Engineer: The target is a bacterial homolog of the transcriptional repressor SmtB. Its site is mostly helical, with aromatic and aliphatic side chains among charged ones.

The target sequence: MLVALADPTRRTIFEALPQGPRSVGELSAISGVSSSAVSQHLKVLREARLVMMRAAGNRRLYSLDPRGLADARDYLEQFWPSAIAAYSAALSTASADMADGES

The starting minibinder, 87 residues long: GAREAARRVFEEQLEPLSRRLGVDPSLGRRAFERALARADSPEEQQEAIQAGLLIHVFFAPQGLAGSDRLSDAALDRFVDWFLRQLQ

In silico complex, binder last:
């Protein structure tokens, strides 16, 4: 099973990344496991395209990988026009209601 | 009004996606409601729909779509991140 987030420690590390880039040392402090263990978890997350790494001088900083989001967006492209049209139609009805009811 | 329209549209999109992916919709629904609670404009409410659907689809392959293993605080951080990606 290709479930990169099944491991509770790996999930804790992943949950720390939405707020911005973090070093291995920071993730070690947050997760409570060694830097070596953090690095192994990050390797799995990078291989799953959930996390990316950038070098900043001698530091390695990890963040969420937007390419994982892009895959979800690509899947949803077949549904976006329908969802947007439905919401736009609902807004037109709501706007008419507000105009009638003293915007 | 617009908020109730957003809920209706979200549920109409979420249900067939959940059946197609074979996953529980609860995480996507939680994400949507948390984003919607902070959405003041129709544009922000549309973004809440998108964020909820993206989170549902994004976490489905990870086996977390129906899990309550993401705390509300963690989910809020992901909702914030996904909303930023939509801009």
């Amino acid at each position: 099973m290709l479930v990169a987030l099944a491991d509770p420690t790996r999930r804790t590390i992943f949950e720390a990344l939405p707020q911005g880039p973090r070093s291995v040392g920071e993730l070690s402090a947050i997760s409570g496991v060694s830097s070596s263990a953090v690095s192994q978890h990050l390797k799995v997350l990078r291989e799953a395209r959930l996390v990316m790494m950038r070098a900043a001088g001698n530091r390695r900083l990890y963040s969420l990988d937007p390419r994982g989001l892009a895959d979800a967006r690509d899947y949803l492209e077949q549904f976006w026009p329908s969802a947007i049209a439905a919401y736009s139609a609902a807004l037109s009805t709501a706007s008419a209601d507000m105009a009638d009811g003293e915007s | 009004g617009a908020r109730e329209a957003a809920r209706r549209v979200f549920e109409e999109q979420l249900e067939p996606l959940s059946r197609r992916l074979g996953v529980d919709p609860s995480l996507g629904r939680r994400a949507f409601e948390r984003a919607l609670a902070r959405a003041d404009s129709p544009e922000e409410q549309q973004e809440a729909i998108q964020a909820g659907l993206l989170i549902h689809v994004f976490f489905a392959p990870q086996g977390l779509a129906g899990s309550d293993r993401l705390s509300d605080a963690a989910l809020d951080r992901f909702v914030d991140w996904f909303l930023r990606q939509l801009q």

How would tyrosine in place of binder Pro42, which touches target Leu91 and hydrogen-bonds through its backbone to target Tyr87, change engagement?

Analyst: All structures and binding effects here are computed, not measured. Predicted engagement is about unchanged, so proline stays. Tyrosine keeps the Leu91 contact and loses the hydrogen bond, apparently at little cost.

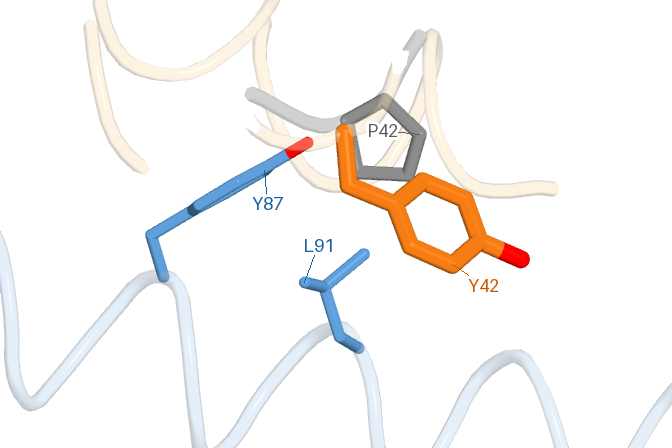
Tyrosine (orange) in place of Pro42 (gray), with target Tyr87 and Leu91 (blue). Dashes in these pictures mark polar contacts in a single prediction; only those that persist from model to model count as bonds in the text.

Engineer: Rate these binder swaps together: serine in place of Gly1, glutamate in place of Gln46, alanine in place of Gln62 and phenylalanine in place of Trp81. On the target, Gln62 hydrogen-bonds to Ala4, and Trp81's contacts include Pro66.

Analyst: Harmful, most likely. Both contacts disappear, though no swap can be blamed individually.

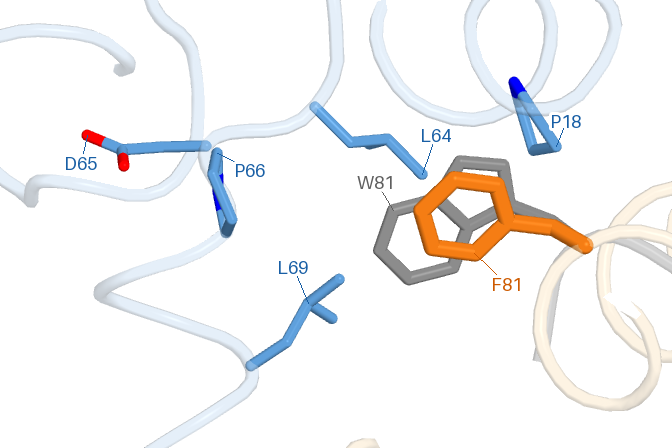
Phenylalanine in place of Trp81, with target Pro18, Leu64, Pro66 and Leu69.

Engineer: With tyrosine in place of Gln50, which lies against target Trp80, would the complex be more or less stable?

Analyst: More stable, as modelled, making this the best design so far. Tyrosine meets target Leu76 and Trp80 and hydrogen-bonds to target Glu77. A ring probably covers this hydrophobic patch better.

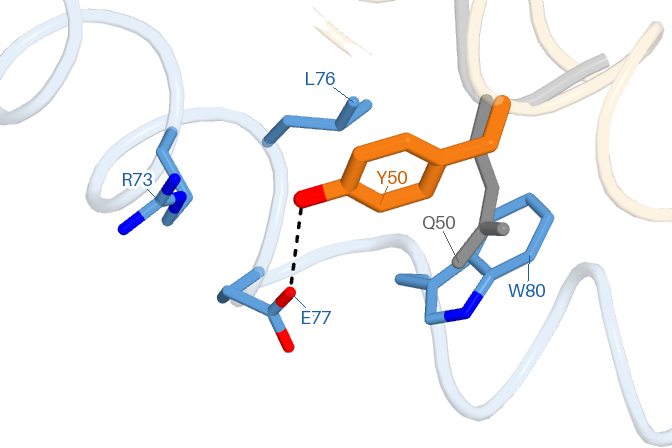
Tyrosine in place of Gln50, with target Leu76, Glu77 and Trp80.

Engineer: What's the verdict on alanine alone in place of Gln62, which hydrogen-bonds to the target backbone at Ala4 and Leu5?

Analyst: Unfavourable, with weaker predicted binding. Alanine still touches Leu5 but lacks glutamine's reach and amide, which may explain it.

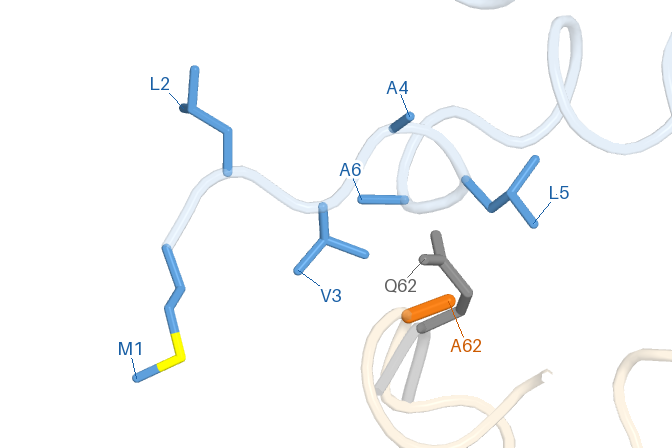
Alanine in place of Gln62, with target Ala4 and Leu5.

Engineer: Does methionine in place of binder Leu64, which rests on target Leu5 and Arg11, make the binder stick better?

Analyst: No, predicted binding stays roughly where it was, and leucine remains. Methionine touches the same residues, seemingly doing the same job.

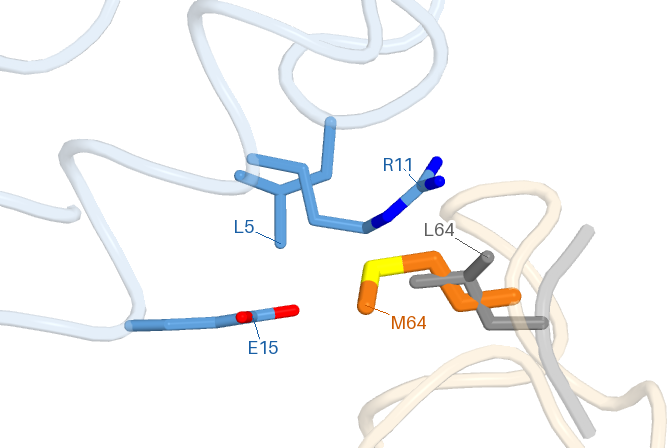
Methionine in place of binder Leu64, with target Leu5 and Arg11.

Engineer: How would lysine in place of Pro61, which grazes target Val3, change engagement?

Analyst: It strengthens predicted engagement and is carried forward. Lysine finds no steady partner at this step, so the contacts don't explain the gain. Removing proline may help the helix.

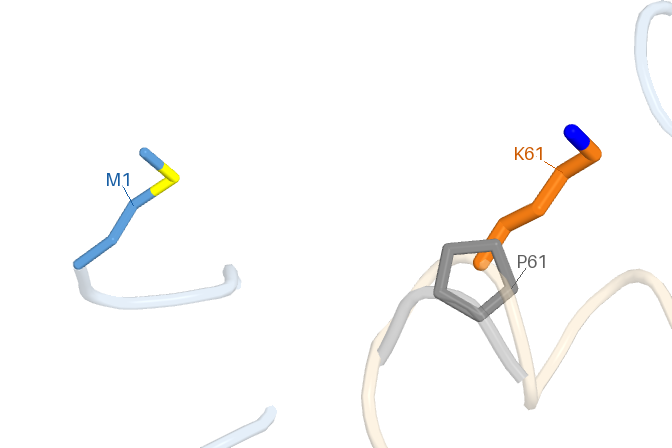
Lysine in place of Pro61, with target Met1.

Engineer: Rate threonine in place of Gln62, which now simply rests on target Leu5.

Analyst: Harmful, most likely. Threonine touches target Leu50 instead, and binder Phe58 leaves target Phe14. The shorter side chain may seat this region differently.

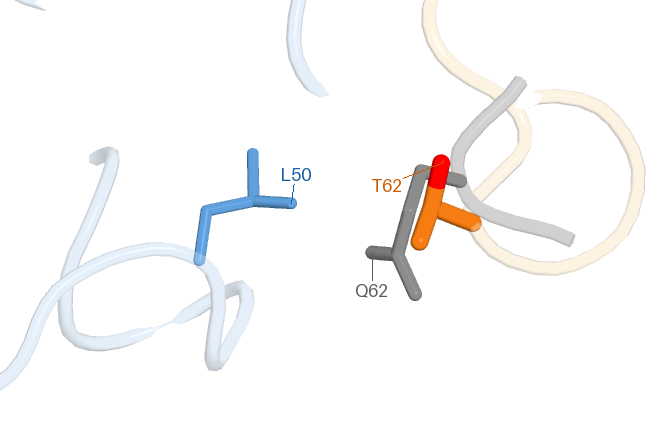
Threonine in place of Gln62, with target Leu50 and the old binder overlaid on the new pose.

Engineer: Take serine in place of Pro25, arginine in place of Gln46, glutamine in place of Tyr50 and glutamate in place of Arg69. Gln46 and Tyr50 touch target Trp80, and Arg69 sits near target Arg11. More or less stable?

Analyst: Less stable, by prediction. Glu69 forms a salt bridge with Arg11, but position 46 loses Trp80 and position 50 loses target Leu76. Undoing the earlier tyrosine swap plausibly contributes.

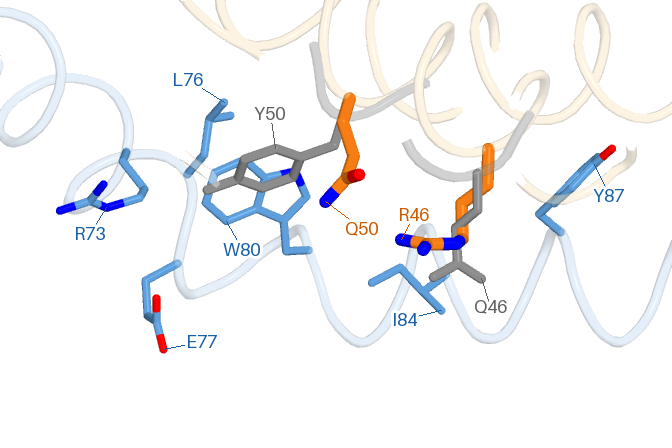
Arginine in place of Gln46 and glutamine in place of Tyr50, with target Leu76, Trp80 and Tyr87.

Engineer: What's the verdict on glutamate in place of Arg20, which brushes target Tyr75?

Analyst: Neutral in the predictions, so arginine stays. Glutamate hydrogen-bonds to Tyr75, perhaps merely replacing bonds to water.

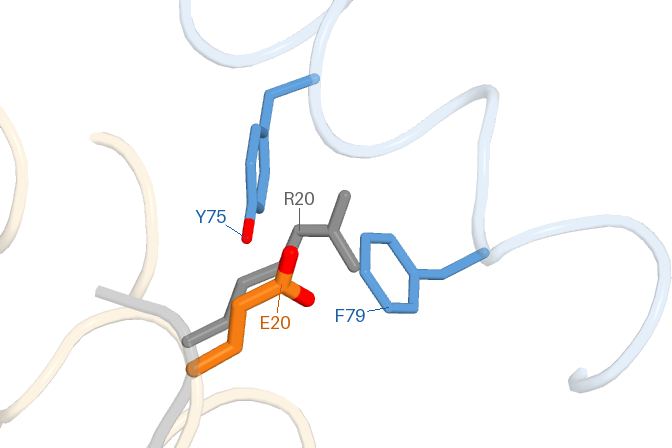
Glutamate in place of Arg20, with target Tyr75 and Phe79.

Engineer: Does the binder stick better with leucine in place of Ala2, serine in place of Ala5, valine in place of Ile49 and tyrosine in place of Phe78? The first three border target Tyr87, while Phe78 reaches target Leu64.

Analyst: No, predicted binding is far worse. Ser5 and Val49 have no steady contacts, and Tyr78 loses Leu64. Thinner packing in two regions probably adds up.

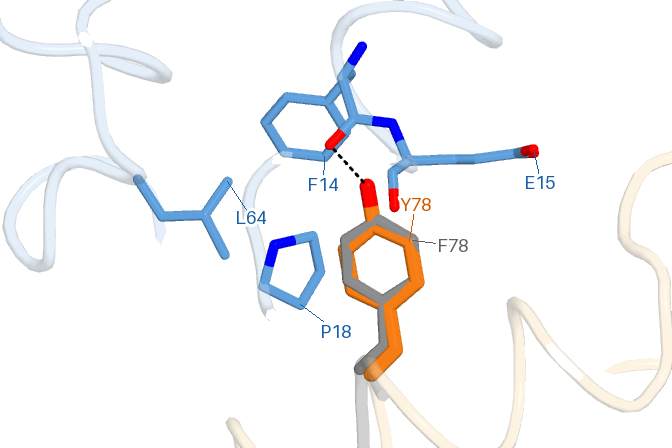
Tyrosine in place of Phe78, with target Phe14, Glu15, Pro18 and Leu64.

Engineer: How would engagement change with tyrosine in place of Ala2, phenylalanine in place of both Leu54 and Val57, and asparagine in place of Leu70? Ala2 grazes target Leu91, Leu54 and Val57 meet target Ala72, and Leu70 meets target Glu15.

Analyst: Predicted engagement weakens greatly, and the binder cannot be placed reliably. Two rings might crowd the target helix, but there are no trustworthy contacts to confirm that.

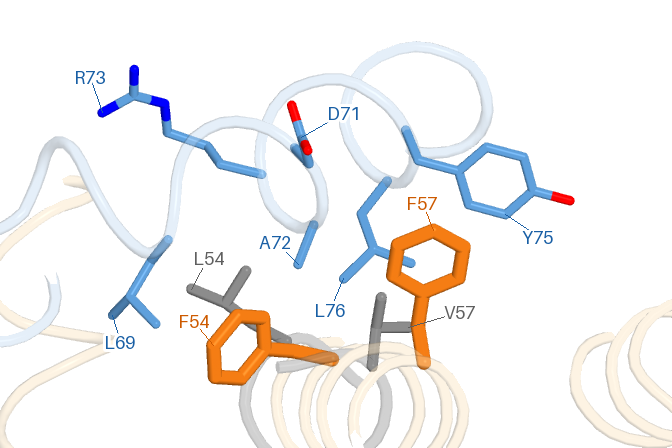
Phenylalanine in place of Leu54 and Val57, with target Ala72, Tyr75 and Leu76.

Engineer: Rate valine in place of Gln45, glutamine in place of Tyr50, glutamate in place of Arg69 and isoleucine in place of Phe78. Gln45 hydrogen-bonds to target Tyr87, and the others sit as before.

Analyst: Harmful, most likely. Val45 touches Tyr87 and the salt bridge forms, but Ile78 only skims target Glu15 and Pro18. Losing both aromatic rings is a plausible cause.

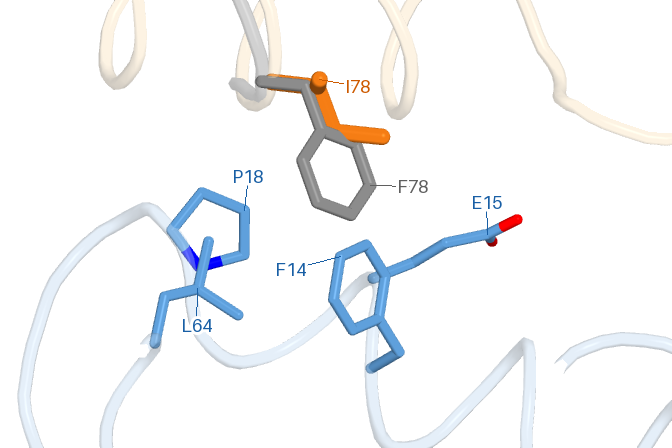
Isoleucine in place of Phe78, with target Phe14, Glu15, Pro18 and Leu64.

Engineer: With only glutamate in place of Arg69, near the like charge of target Arg11, is the complex more or less stable?

Analyst: About equally stable, as computed, so it isn't kept. The salt bridge forms, but on a loop it may barely repay the cost of shedding water.

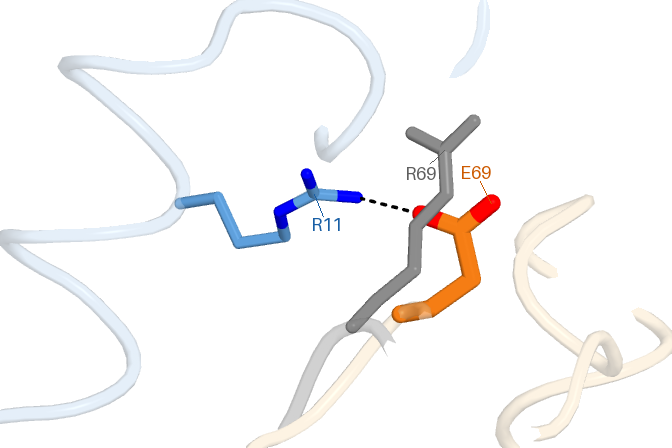
Glutamate in place of Arg69, with target Arg11.

Engineer: What's the verdict on tyrosine alone in place of Phe78, which nestles among target Phe14, Glu15, Pro18 and Leu64?

Analyst: Unfavourable, with weaker binding expected. Tyrosine hydrogen-bonds to Glu15's backbone but loses Leu64. This pocket seems to prefer a nonpolar ring.

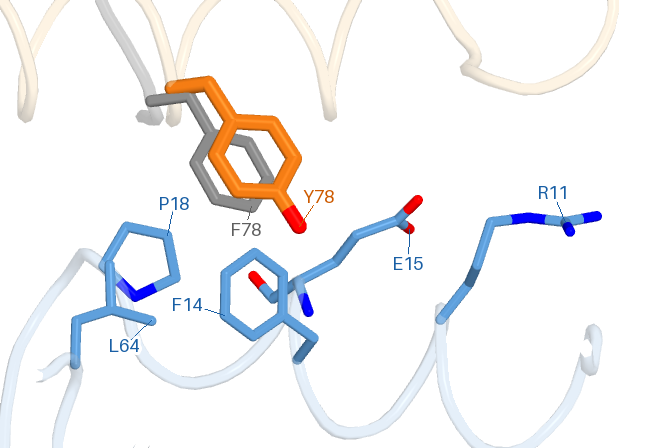
Tyrosine in place of Phe78, with target Arg11, Phe14, Glu15, Pro18 and Leu64.

Engineer: Does histidine in place of Tyr50, which covers target Leu76 and Trp80, make the binder stick better?

Analyst: No, modelled binding hardly moves, and tyrosine stays. Histidine keeps only Trp80, suggesting that a ring against that residue is what matters.

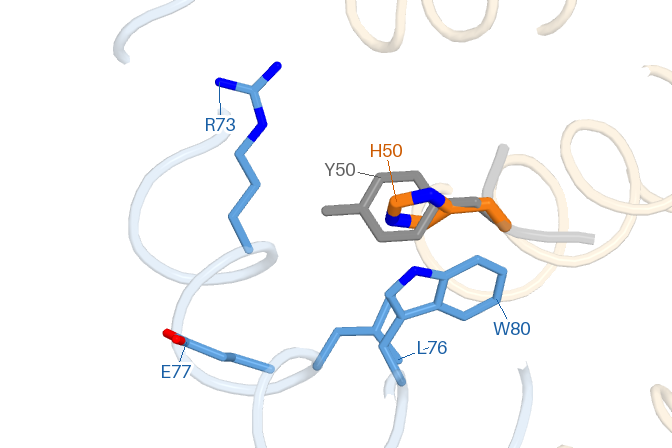
Histidine in place of Tyr50, with target Leu76 and Trp80.

Engineer: How would engagement change with isoleucine in place of both Ala2 and Val9, serine in place of Gln62 and glutamate in place of Arg84? The first two border target Tyr87, Gln62 touches target Leu5, and Arg84 hydrogen-bonds to target Pro18's backbone.

Analyst: It is predicted to weaken. The isoleucines add packing, but Ser62 loses Leu5 and Glu84 loses Pro18, which may outweigh it.

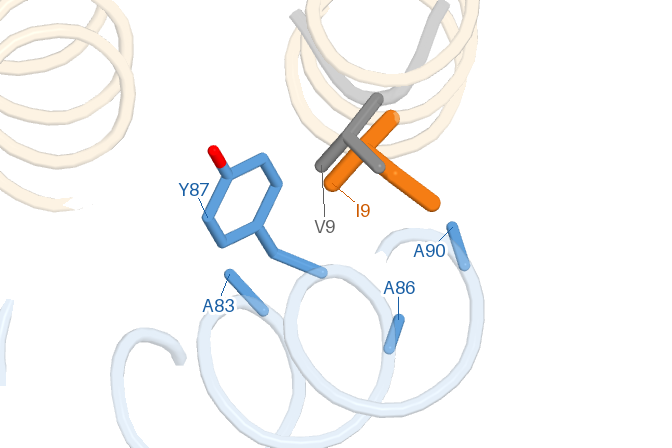
Isoleucine in place of Val9, with target Ala86, Tyr87 and Ala90.

Engineer: Rate tyrosine in place of Gln62, still against target Leu5.

Analyst: Harmful, most likely. Tyrosine touches target Leu5 and Leu50, so the contacts don't explain it. Smaller and larger replacements both fare worse, suggesting that glutamine's shape and polarity suit this spot.

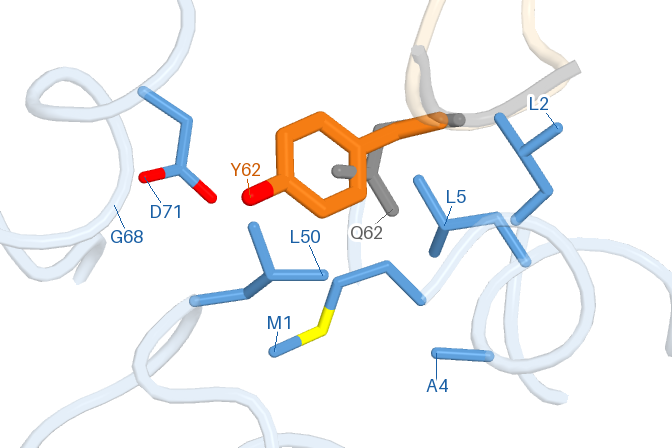
Tyrosine in place of Gln62, with target Leu5 and Leu50.

Engineer: Take arginine in place of Glu4, valine in place of Gln45, methionine in place of Ile49 and glutamate in place of Arg69. Glu4 has no steady partner, Gln45 and Ile49 meet target Tyr87, and Arg69 neighbours target Arg11. More or less stable?

Analyst: More stable, by prediction, so all four are kept. Val45 touches Tyr87, Met49 spans target Trp80 and Tyr87, and Glu69 pairs with Arg11. Since Glu69 alone was neutral, a better hydrophobic fit is plausible, but no single swap can be credited.

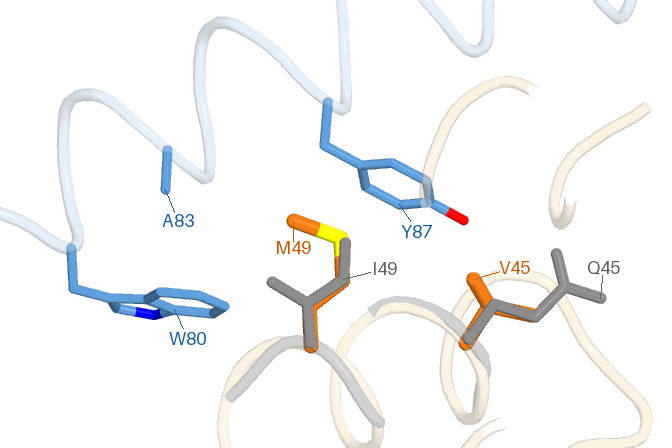
Methionine in place of Ile49 and valine in place of Gln45, with target Trp80 and Tyr87.

Engineer: Which design is best overall?

Analyst: The one carrying Arg4, Val45, Met49, Tyr50, Lys61 and Glu69. It is predicted to bind far better than the start, with a confidently modelled interface.

Its sequence: GARRAARRVFEEQLEPLSRRLGVDPSLGRRAFERALARADSPEEVQEAMYAGLLIHVFFAKQGLAGSDELSDAALDRFVDWFLRQLQ

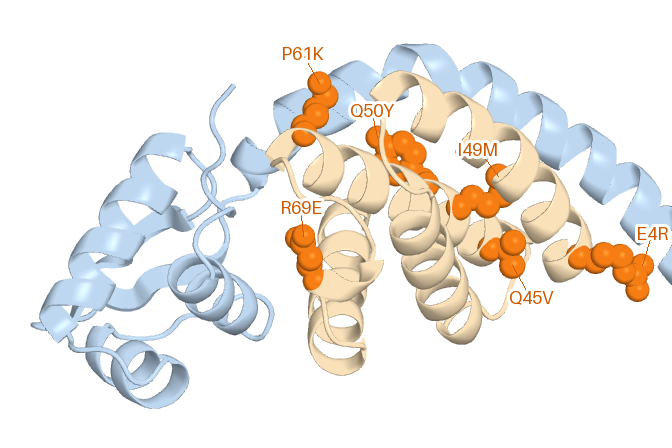
The final complex, with the target pale blue, the binder pale orange and changed side chains as orange spheres.

Engineer: What does this target want from a binder?

Analyst: The predictions favor broad hydrophobic coverage. That means a ring at binder position 50 against target Trp80, and nonpolar side chains at 5, 9, 45 and 49 around target Tyr87. Binder Leu54 and Val57 sit over target Ala72, while binder Phe58, Phe78 and Trp81 cover the patch formed by target Phe14, Pro18, Leu64 and Leu69. They also favor glutamine at 62 and lysine over proline at 61, where the final model shows contact with target Asp71, Ala72 and Tyr75.

They argue against replacing binder Gln62 or Phe78 and, less certainly because those swaps came in groups, against enlarging positions 54 and 57 or shrinking 49. An added salt bridge or hydrogen bond alone brings no clear predicted gain.